Designing a helical minibinder against a Leptospira DUF1801 protein

The target, a DUF1801 domain-containing protein from Leptospira ognonensis, is: MHKQTKMDLQNPMVAEVYFNYPVAIREKLLQLRALVLLVARQTEGVGRIEEGLRWGEPSFLTTESKSGSTIRVHTVKNHPNQYAMYFNCKTDLINRFHQKYPTKLKFSGNRAILFELDEEIPLEIVKECITEALTYNLKKSKK

The starting 68-residue binder is: MVEYSEDEIFQLYAKGQFAIMSEVSKGRTYTEDEVVAEMRKYFPGNEEAARKSAKRLMAFLRRLAAAQ

Computed backbone of the complex, before any changes:
Amino acid sequence: MHKQTKMDLQNPMVAEVYFNYPVAIREKLLQLRALVLLVARQTEGVGRIEEGLRWGEPSFLTTESKSGSTIRVHTVKNHPNQYAMYFNCKTDLINRFHQKYPTKLKFSGNRAILFELDEEIPLEIVKECITEALTYNLKKSKK
Amino acid sequence: MVEYSEDEIFQLYAKGQFAIMSEVSKGRTYTEDEVVAEMRKYFPGNEEAARKSAKRLMAFLRRLAAAQ
């Protein structure tokens, strides 16, 4: 019996989801993917990222190190020219980002940073937001 | 010259983007010539489409490098 490796099965499922997005959205979501993976590689304590699907949406988990909170990327319902990076609503991450970048980022509730297809991703700012999410449990003080 | 529709160009671009960015995420850097060489694999018979696609991706890679 021919079995694909664990990485092949995991990669094809996630890759398929990316390739099913509308093409302009796909390009931007792949840019966000690259940014998450690069920040993880460059940030001490994060280690390997597990890419998976949550509710069918590409997700990035720190399952090995447990350093951070889950990041997801996806479209925005009823807004075909937007896409988003989603964060766990039980964290204070969006509140932190809103205080730090009130005019340079757009937000949806306590869940998401919103992006427009016709704008460039503000790479430095978004890298900082990704870093905060991926190290969320490292930066929390023990009480 | 093999002609690709606009939709086909975007689909083929995304395959090259995925491949290159997966390597970049592992720490690889690319010269513009290397990005062009990779894109040619996805645009057989159309050098112009490969080069335009490579320039598009290279613009992002330069922004990414500047943000590191």
């Amino acid at each position: 019996m021919h079995k694909q490796t664990k990485m092949d099965l995991q990669n094809p499922m996630v890759a398929e989801v990316y390739f099913n997005y509308p093409v302009a959205i796909r390009e931007k979501l792949l840019q966000l993917r690259a940014l998450v993976l690069l920040v993880a590689r460059q940030t001490e304590g994060v280690g390997r990222i597990e890419e998976g699907l949550r509710w069918g949406e590409p997700s990035f988990l720190t399952t090995e190190s447990k350093s951070g909170s889950t990041i997801r990327v996806h479209t925005v319902k009823n807004h075909p020219n937007q896409y988003a990076m989603y964060f766990n609503c039980k964290t204070d991450l969006i509140n932190r980002f809103h205080q730090k970048y009130p005019t340079k980022l757009k937000f949806s509730g306590n869940r998401a940073i919103l992006f427009e297809l016709d704008e460039e991703i503000p790479l430095e700012i978004v890298k900082e937001c990704i870093t905060e999410a991926l190290t969320y449990n490292l930066k929390k003080s023990k009480k | 010259m093999v002609e690709y529709s606009e939709d086909e160009i975007f689909q083929l671009y995304a395959k090259g983007q995925f491949a290159i960015m997966s390597e970049v995420s592992k720490g690889r850097t690319y010269t513009e010539d290397e990005v062009v060489a990779e894109m040619r694999k996805y645009f057989p018979g159309n050098e112009e489409a490969a080069r335009k696609s490579a320039k598009r991706l290279m613009a992002f890679l330069r922004r990414l490098a500047a943000a590191q």

The site is mostly helical. The binder's first helix runs along target Phe19, Val23, Leu30, Ala34 and Leu37, which are flanked by charged Arg26, Glu27 and Arg33. Its third helix reaches target Glu27, Gln31, Leu38, Glu120 and Leu123. All structures and changes in binding described here are predictions, not measurements. Mutated residues are always the binder's, and the starting design is the initial running best.

The first variant changes Lys15 to Gly and Arg63 to Met. Lys15 lies against target Phe19, while Arg63 pairs with Glu120, hydrogen-bonds to the Ile121 backbone and touches Leu123. It ranks far lower. Gly15 hardly reaches Phe19, and Met63 keeps only Leu123. Lost contacts at either position could be responsible, as could glycine's tendency to loosen a helix.

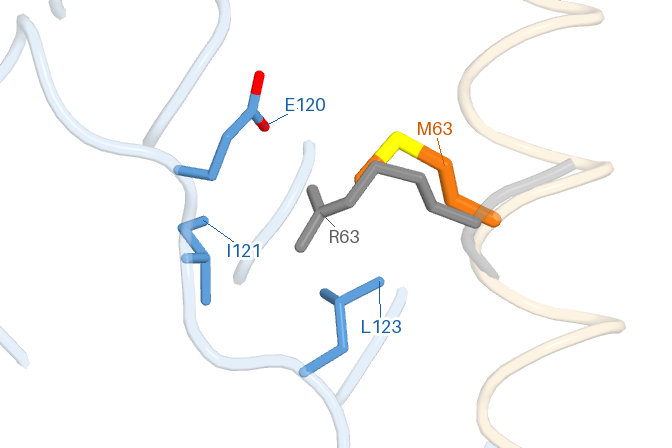
Arg63 to Met beside target Glu120, Ile121 and Leu123, with the old side chain gray, the new one orange and the target blue. Dashes in these pictures mark polar contacts in a single prediction; the text goes by what most predictions agree on, which may be fewer bonds.

Next come Gln17 to Asn and Ser25 to Phe. Gln17 contacts target Glu27 and Leu30, hydrogen-bonding to the former's backbone, and Ser25 rests on Leu37. Predicted affinity falls sharply. Asn17 retains only Leu30, while Phe25 adds target Arg48 and Ile49. The shorter amide may fit poorly, or the ring may be too bulky here.

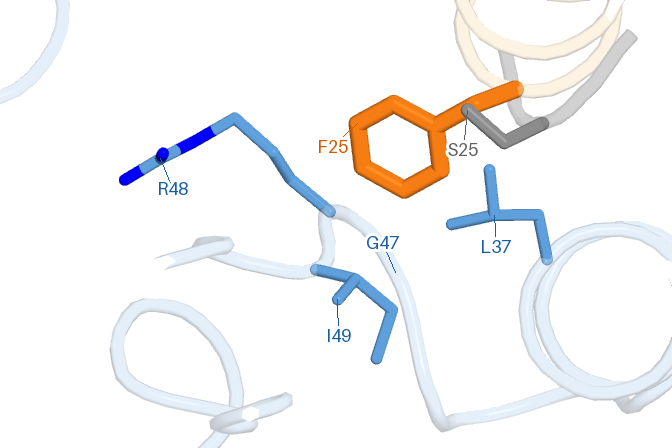
Ser25 to Phe near target Leu37, Arg48 and Ile49, with the old binder laid onto the new pose.

Ala14, tucked against target Phe19 and Arg26, goes to Leu, and Gln68, which only grazes the target, goes to Glu. This variant ranks much worse. The binder shifts, placing Leu14 against target Ala15, Tyr18 and Arg33, while Glu68 has no lasting contact. Leucine probably cannot fit where alanine sits.

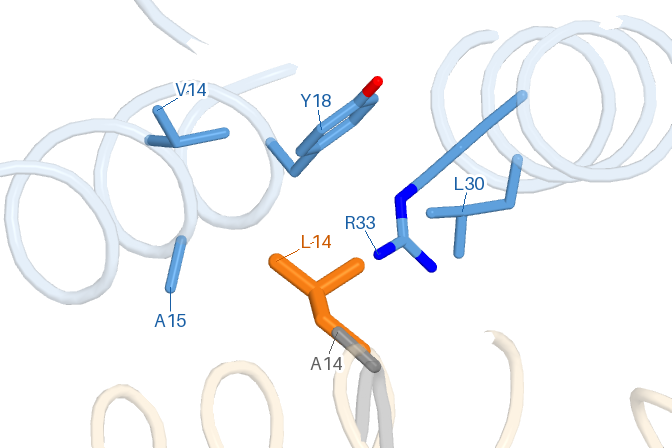
Ala14 to Leu near target Ala15, Tyr18 and Arg33, with the old binder laid onto the new pose.

Another variant changes Gln17 to Leu and Phe18 to Tyr. Gln17 spans target Glu27 and Leu30, and Phe18 sits among Ala15, Phe19, Leu30 and Arg33. It is predicted to bind better and becomes the running best. Leu17 gives up the hydrogen bond but offers Leu30 a nonpolar partner, a plausible source of the gain. Tyr18 keeps the ring's contacts and adds the target's own Tyr18 and a backbone hydrogen bond to Arg33.

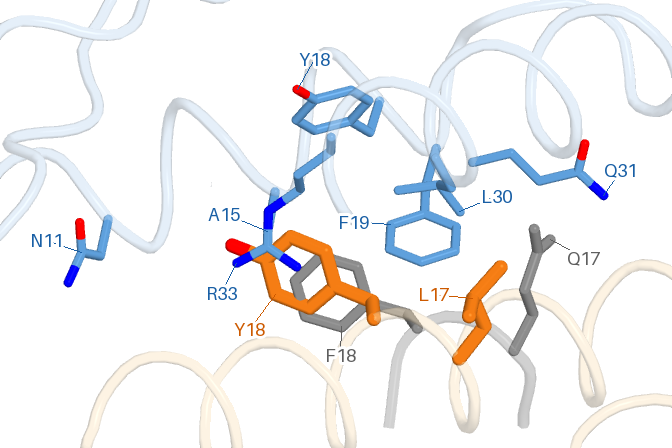
Phe18 to Tyr and Gln17 to Leu, with target Ala15, Tyr18, Phe19, Leu30 and Arg33.

On that background, Tyr18 goes back to Phe within its pocket, and Gln11, now just brushing target Phe19, Val23 and Arg26, goes to Asn. The ranking is essentially unchanged, so the running best stands. Phe18 makes the same contacts as tyrosine, and Asn11 hydrogen-bonds to Arg26. The hydroxyl looks dispensable, which points to Leu17 for the earlier gain, unless Asn11 masks a loss.

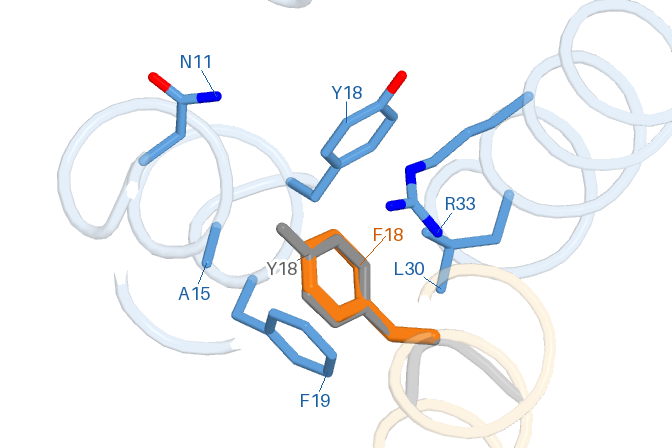
Tyr18 to Phe among target Ala15, Tyr18, Phe19, Leu30 and Arg33.

Tyr18 to Trp, in the same pocket, comes with Phe60 to Tyr, where the old ring lies on target Gln31 and Ala34. The pair is expected to hurt considerably. Trp18 also reaches target Val14, and Tyr60 hydrogen-bonds to the Gln31 backbone, but binder Tyr13 and Ala14 lose Glu27 and Arg26. The extra bulk may lever the first helix away.

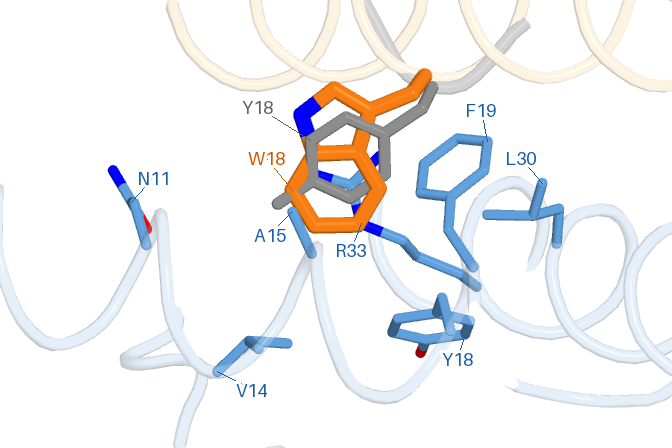
Tyr18 to Trp among target Val14, Ala15, Tyr18, Phe19, Leu30 and Arg33.

Lys15, on target Phe19, now goes to Glu, and Ser22, hydrogen-bonded to Arg33, goes to Lys. The variant ranks far below the running best. Glu15 still touches Phe19 and adds Met7, but Lys22 loses the hydrogen bond. A long, positive side chain is probably a poor neighbor for Arg33, though the charge reversal at 15 may contribute.

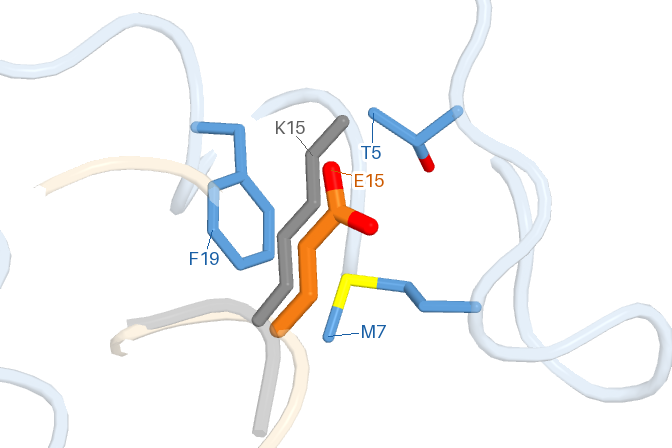
Lys15 to Glu beside target Met7 and Phe19.

Two rings are replaced next: Tyr13, against target Glu27, goes to Leu, and Tyr18, between Phe19 and Arg33, goes to Ile. Predicted affinity drops steeply. The binder moves, Leu13 scarcely meets Glu27, and Ile18 trades Ala15, Tyr18 and Arg33 on the target for Leu9. Flat rings seem to hold this helix in register better than branched side chains.

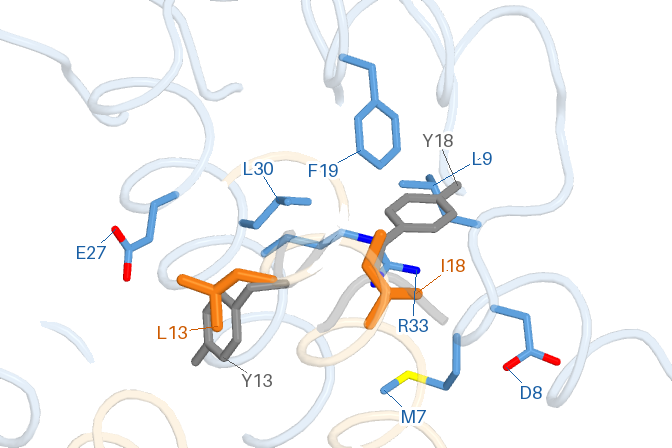
Tyr18 to Ile and Tyr13 to Leu, with target Leu9, Phe19, Glu27 and Leu30.

At opposite ends of the interface, Phe10, on target Val23, goes to Met, and Ala67, on Leu123 and Glu124, goes to Leu. This variant ranks higher and is carried forward as the running best. Met10 covers both Val23 and Ala24, and Leu67 extends to Lys127. Each plausibly adds nonpolar packing at an edge, but their shares cannot be separated.

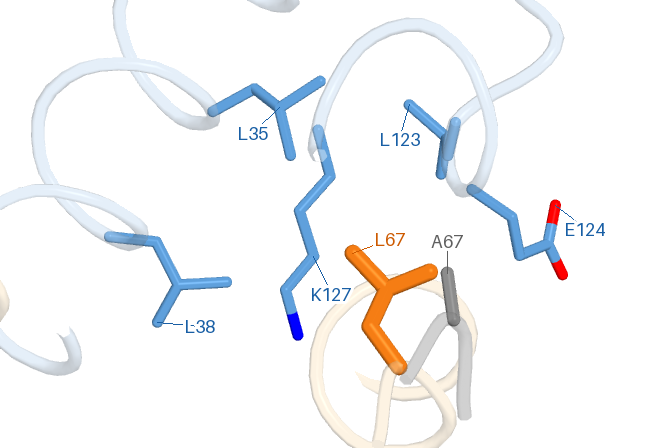
Ala67 to Leu beside target Leu123, Glu124 and Lys127.

Gln11, now against target Val23, goes to Asp, and Arg63, engaging Glu120, Ile121 and Leu123, goes to Gln. Predicted binding stays about level, and neither mutation is kept. Asp11 forms a salt bridge with Arg26, while Gln63 retains only Leu123. Either the new ion pair offsets the lost one, or neither matters much.

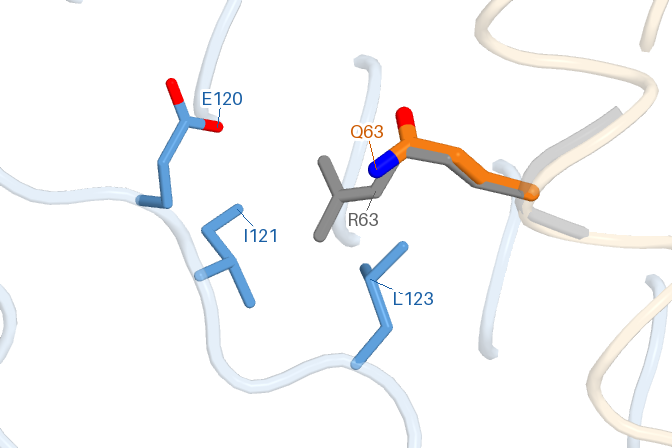
Arg63 to Gln near target Glu120, Ile121 and Leu123.

Ala14 to Gln, facing target Arg26, is paired with Phe60 to Pro, where the ring covers Gln31, Ala34 and Leu123. The result ranks much lower. Gln14 hydrogen-bonds to Arg26, but binder Tyr18 loses Arg33, and Pro60 touches only Gln31. Proline likely disrupts the third helix, and glutamine may crowd the first.

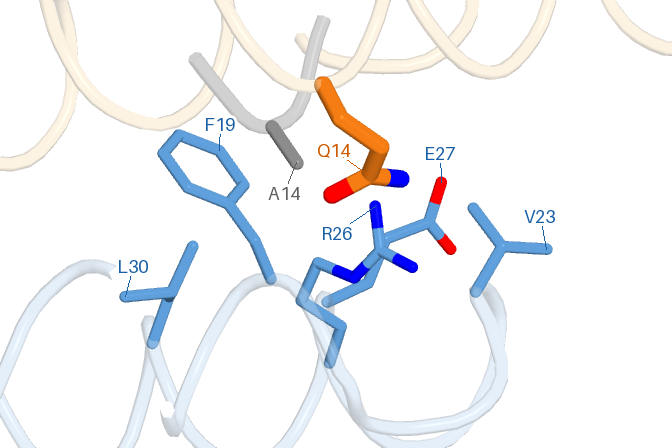
Ala14 to Gln near target Phe19, Val23 and Arg26.

Leu17, on target Leu30, goes to Ile, and Arg63, paired with Glu120, goes to Lys. The variant is predicted to bind far worse. Ile17 still meets Leu30, and Lys63 keeps the salt bridge but not the bond to the Ile121 backbone. The contacts explain little. Since Gln63 is tolerated alongside Asp11, suspicion falls on isoleucine, whose branching near the backbone suits a helix less well.

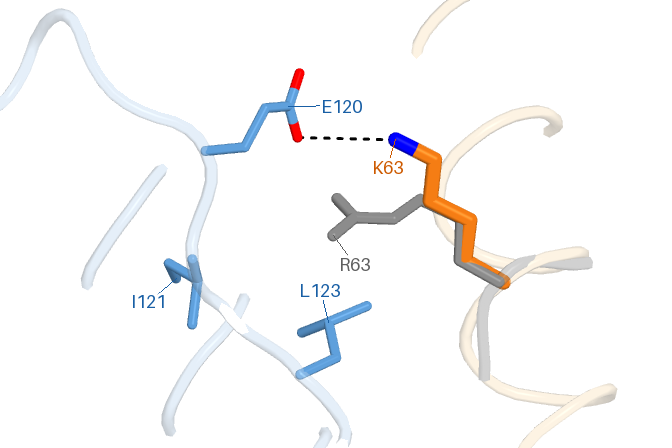
Arg63 to Lys near target Glu120, Ile121 and Leu123.

Ser25, resting on target Leu37, goes to Gln, and Leu64, against Leu38, goes to Phe. The ranking worsens markedly. Gln25 gains no partner, and Phe64 spreads onto Ala34 and Leu35, while binder Tyr18 loses its backbone bond to Arg33. Either larger side chain may overfill an already close fit.

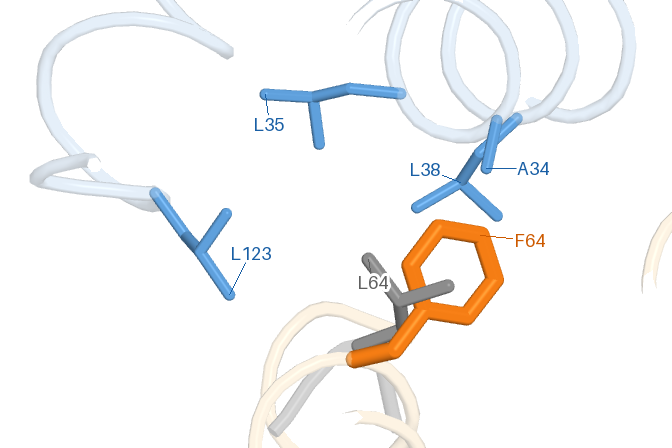
Leu64 to Phe against target Ala34, Leu35 and Leu38.

Asp7, which only skims target Val23, goes to Val, as does Tyr18, nestled among Ala15, Phe19, Leu30 and Arg33. This variant ranks lower. Val7 stays peripheral, but Val18 exchanges Ala15 and Arg33 for Asp8 and Leu9, and binder Ser22 loses its bond to Arg33. As with isoleucine, the missing ring is the likely cause.

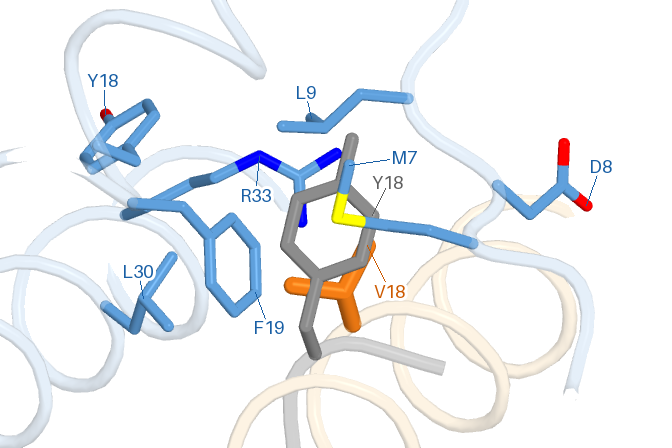
Tyr18 to Val near target Asp8, Leu9, Phe19 and Leu30.

Next, Ala14, against target Arg26, goes to Ile, and Arg56, salt-bridged to Glu27, goes to Tyr. Together they are expected to hurt a great deal. Ile14 touches Phe19, Arg26 and Glu27, but binder Leu17 comes off Leu30, and Tyr56 has only a glancing contact with Glu27. Crowding and the lost ion pair could both contribute.

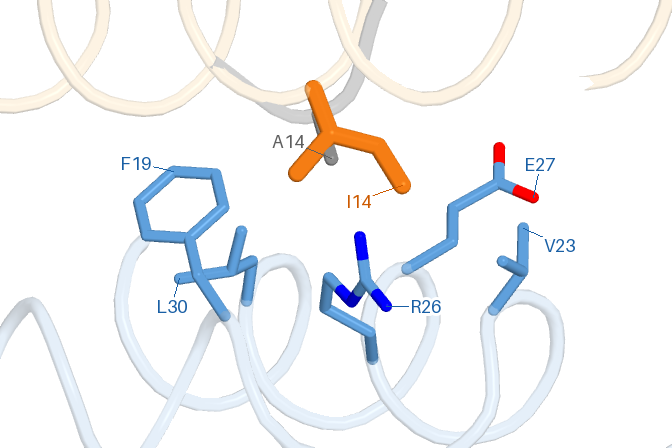
Ala14 to Ile among target Phe19, Arg26 and Glu27.

Asp7, at the fringe of target Val23, goes to Ser, and Met21, on Ala34, goes to Leu. The variant ranks about the same and is not carried forward. Ser7 makes no stable contact, and Leu21 takes over Ala34, suggesting that either nonpolar side chain serves there.

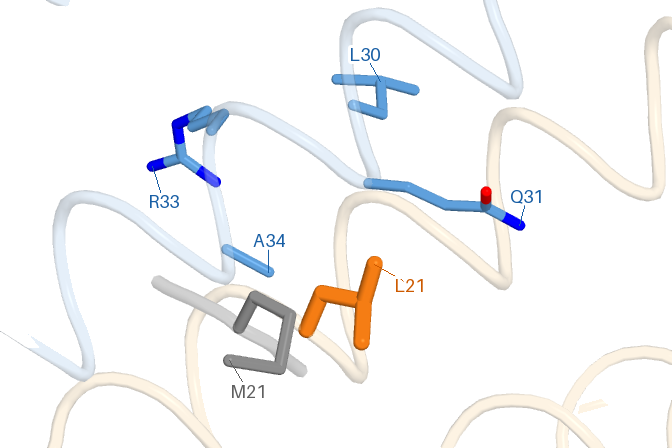
Met21 to Leu beside target Leu30 and Ala34.

Tyr13, lying on target Glu27, goes to Asn, and Leu67, against Leu123, Glu124 and Lys127, goes to His. Predicted affinity falls a long way. Asn13 leaves the target, His67 merely brushes Gln42, and the binder shifts, breaking the links from its Arg63 to Glu120 and Ile121. The polar replacements probably remove packing that steadies both helices.

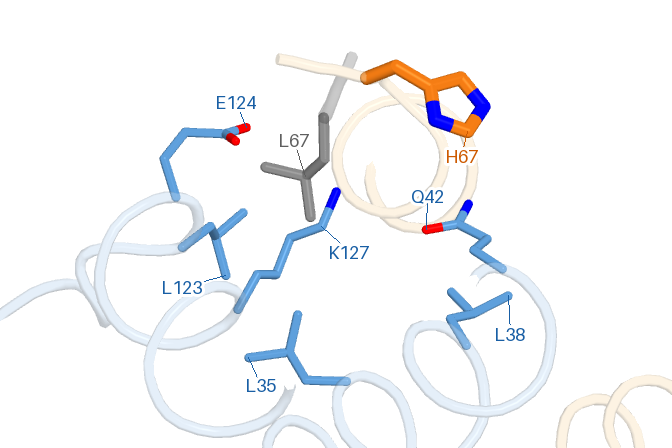
Leu67 to His near target Gln42, Leu123, Glu124 and Lys127.

The best design overall carries Phe10 to Met, Gln17 to Leu, Phe18 to Tyr and Ala67 to Leu. It ranks far higher than the start, with a confidently predicted interface.

Its sequence is: MVEYSEDEIMQLYAKGLYAIMSEVSKGRTYTEDEVVAEMRKYFPGNEEAARKSAKRLMAFLRRLAALQ

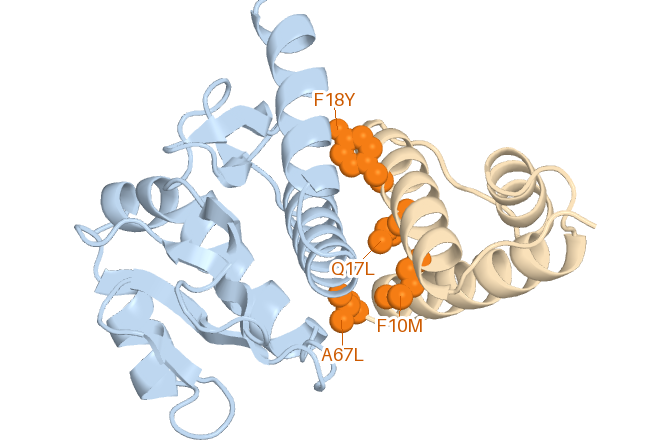
The final complex, with the target pale blue, the binder pale orange and the mutated side chains as orange spheres.

For this target, the predictions favor a closely fitted nonpolar core: binder Leu17 on target Leu30, Tyr or Phe at 18 between Phe19 and Arg33, Met or Leu at 21 on Ala34, Phe60 across Gln31 and Leu123, and Leu64 on Leu38. Met10 and Leu67 extend that packing to target Ala24 and Lys127. They also favor keeping Ala14, Ser22 and Ser25 small, Lys15 on target Phe19, and Tyr13 and Arg56 beside Glu27. Binder positions 7 and 11 look permissive, and Arg63 is a reasonable default, though replaceable by Gln alongside Asp11.

Because the mutations come in pairs, these preferences remain inferences. They argue against bulk at 14, tryptophan or branched side chains at 18, and glycine or proline within the contacting helices. Larger side chains often touch more of this target yet rank worse, so fit appears to matter more than reach.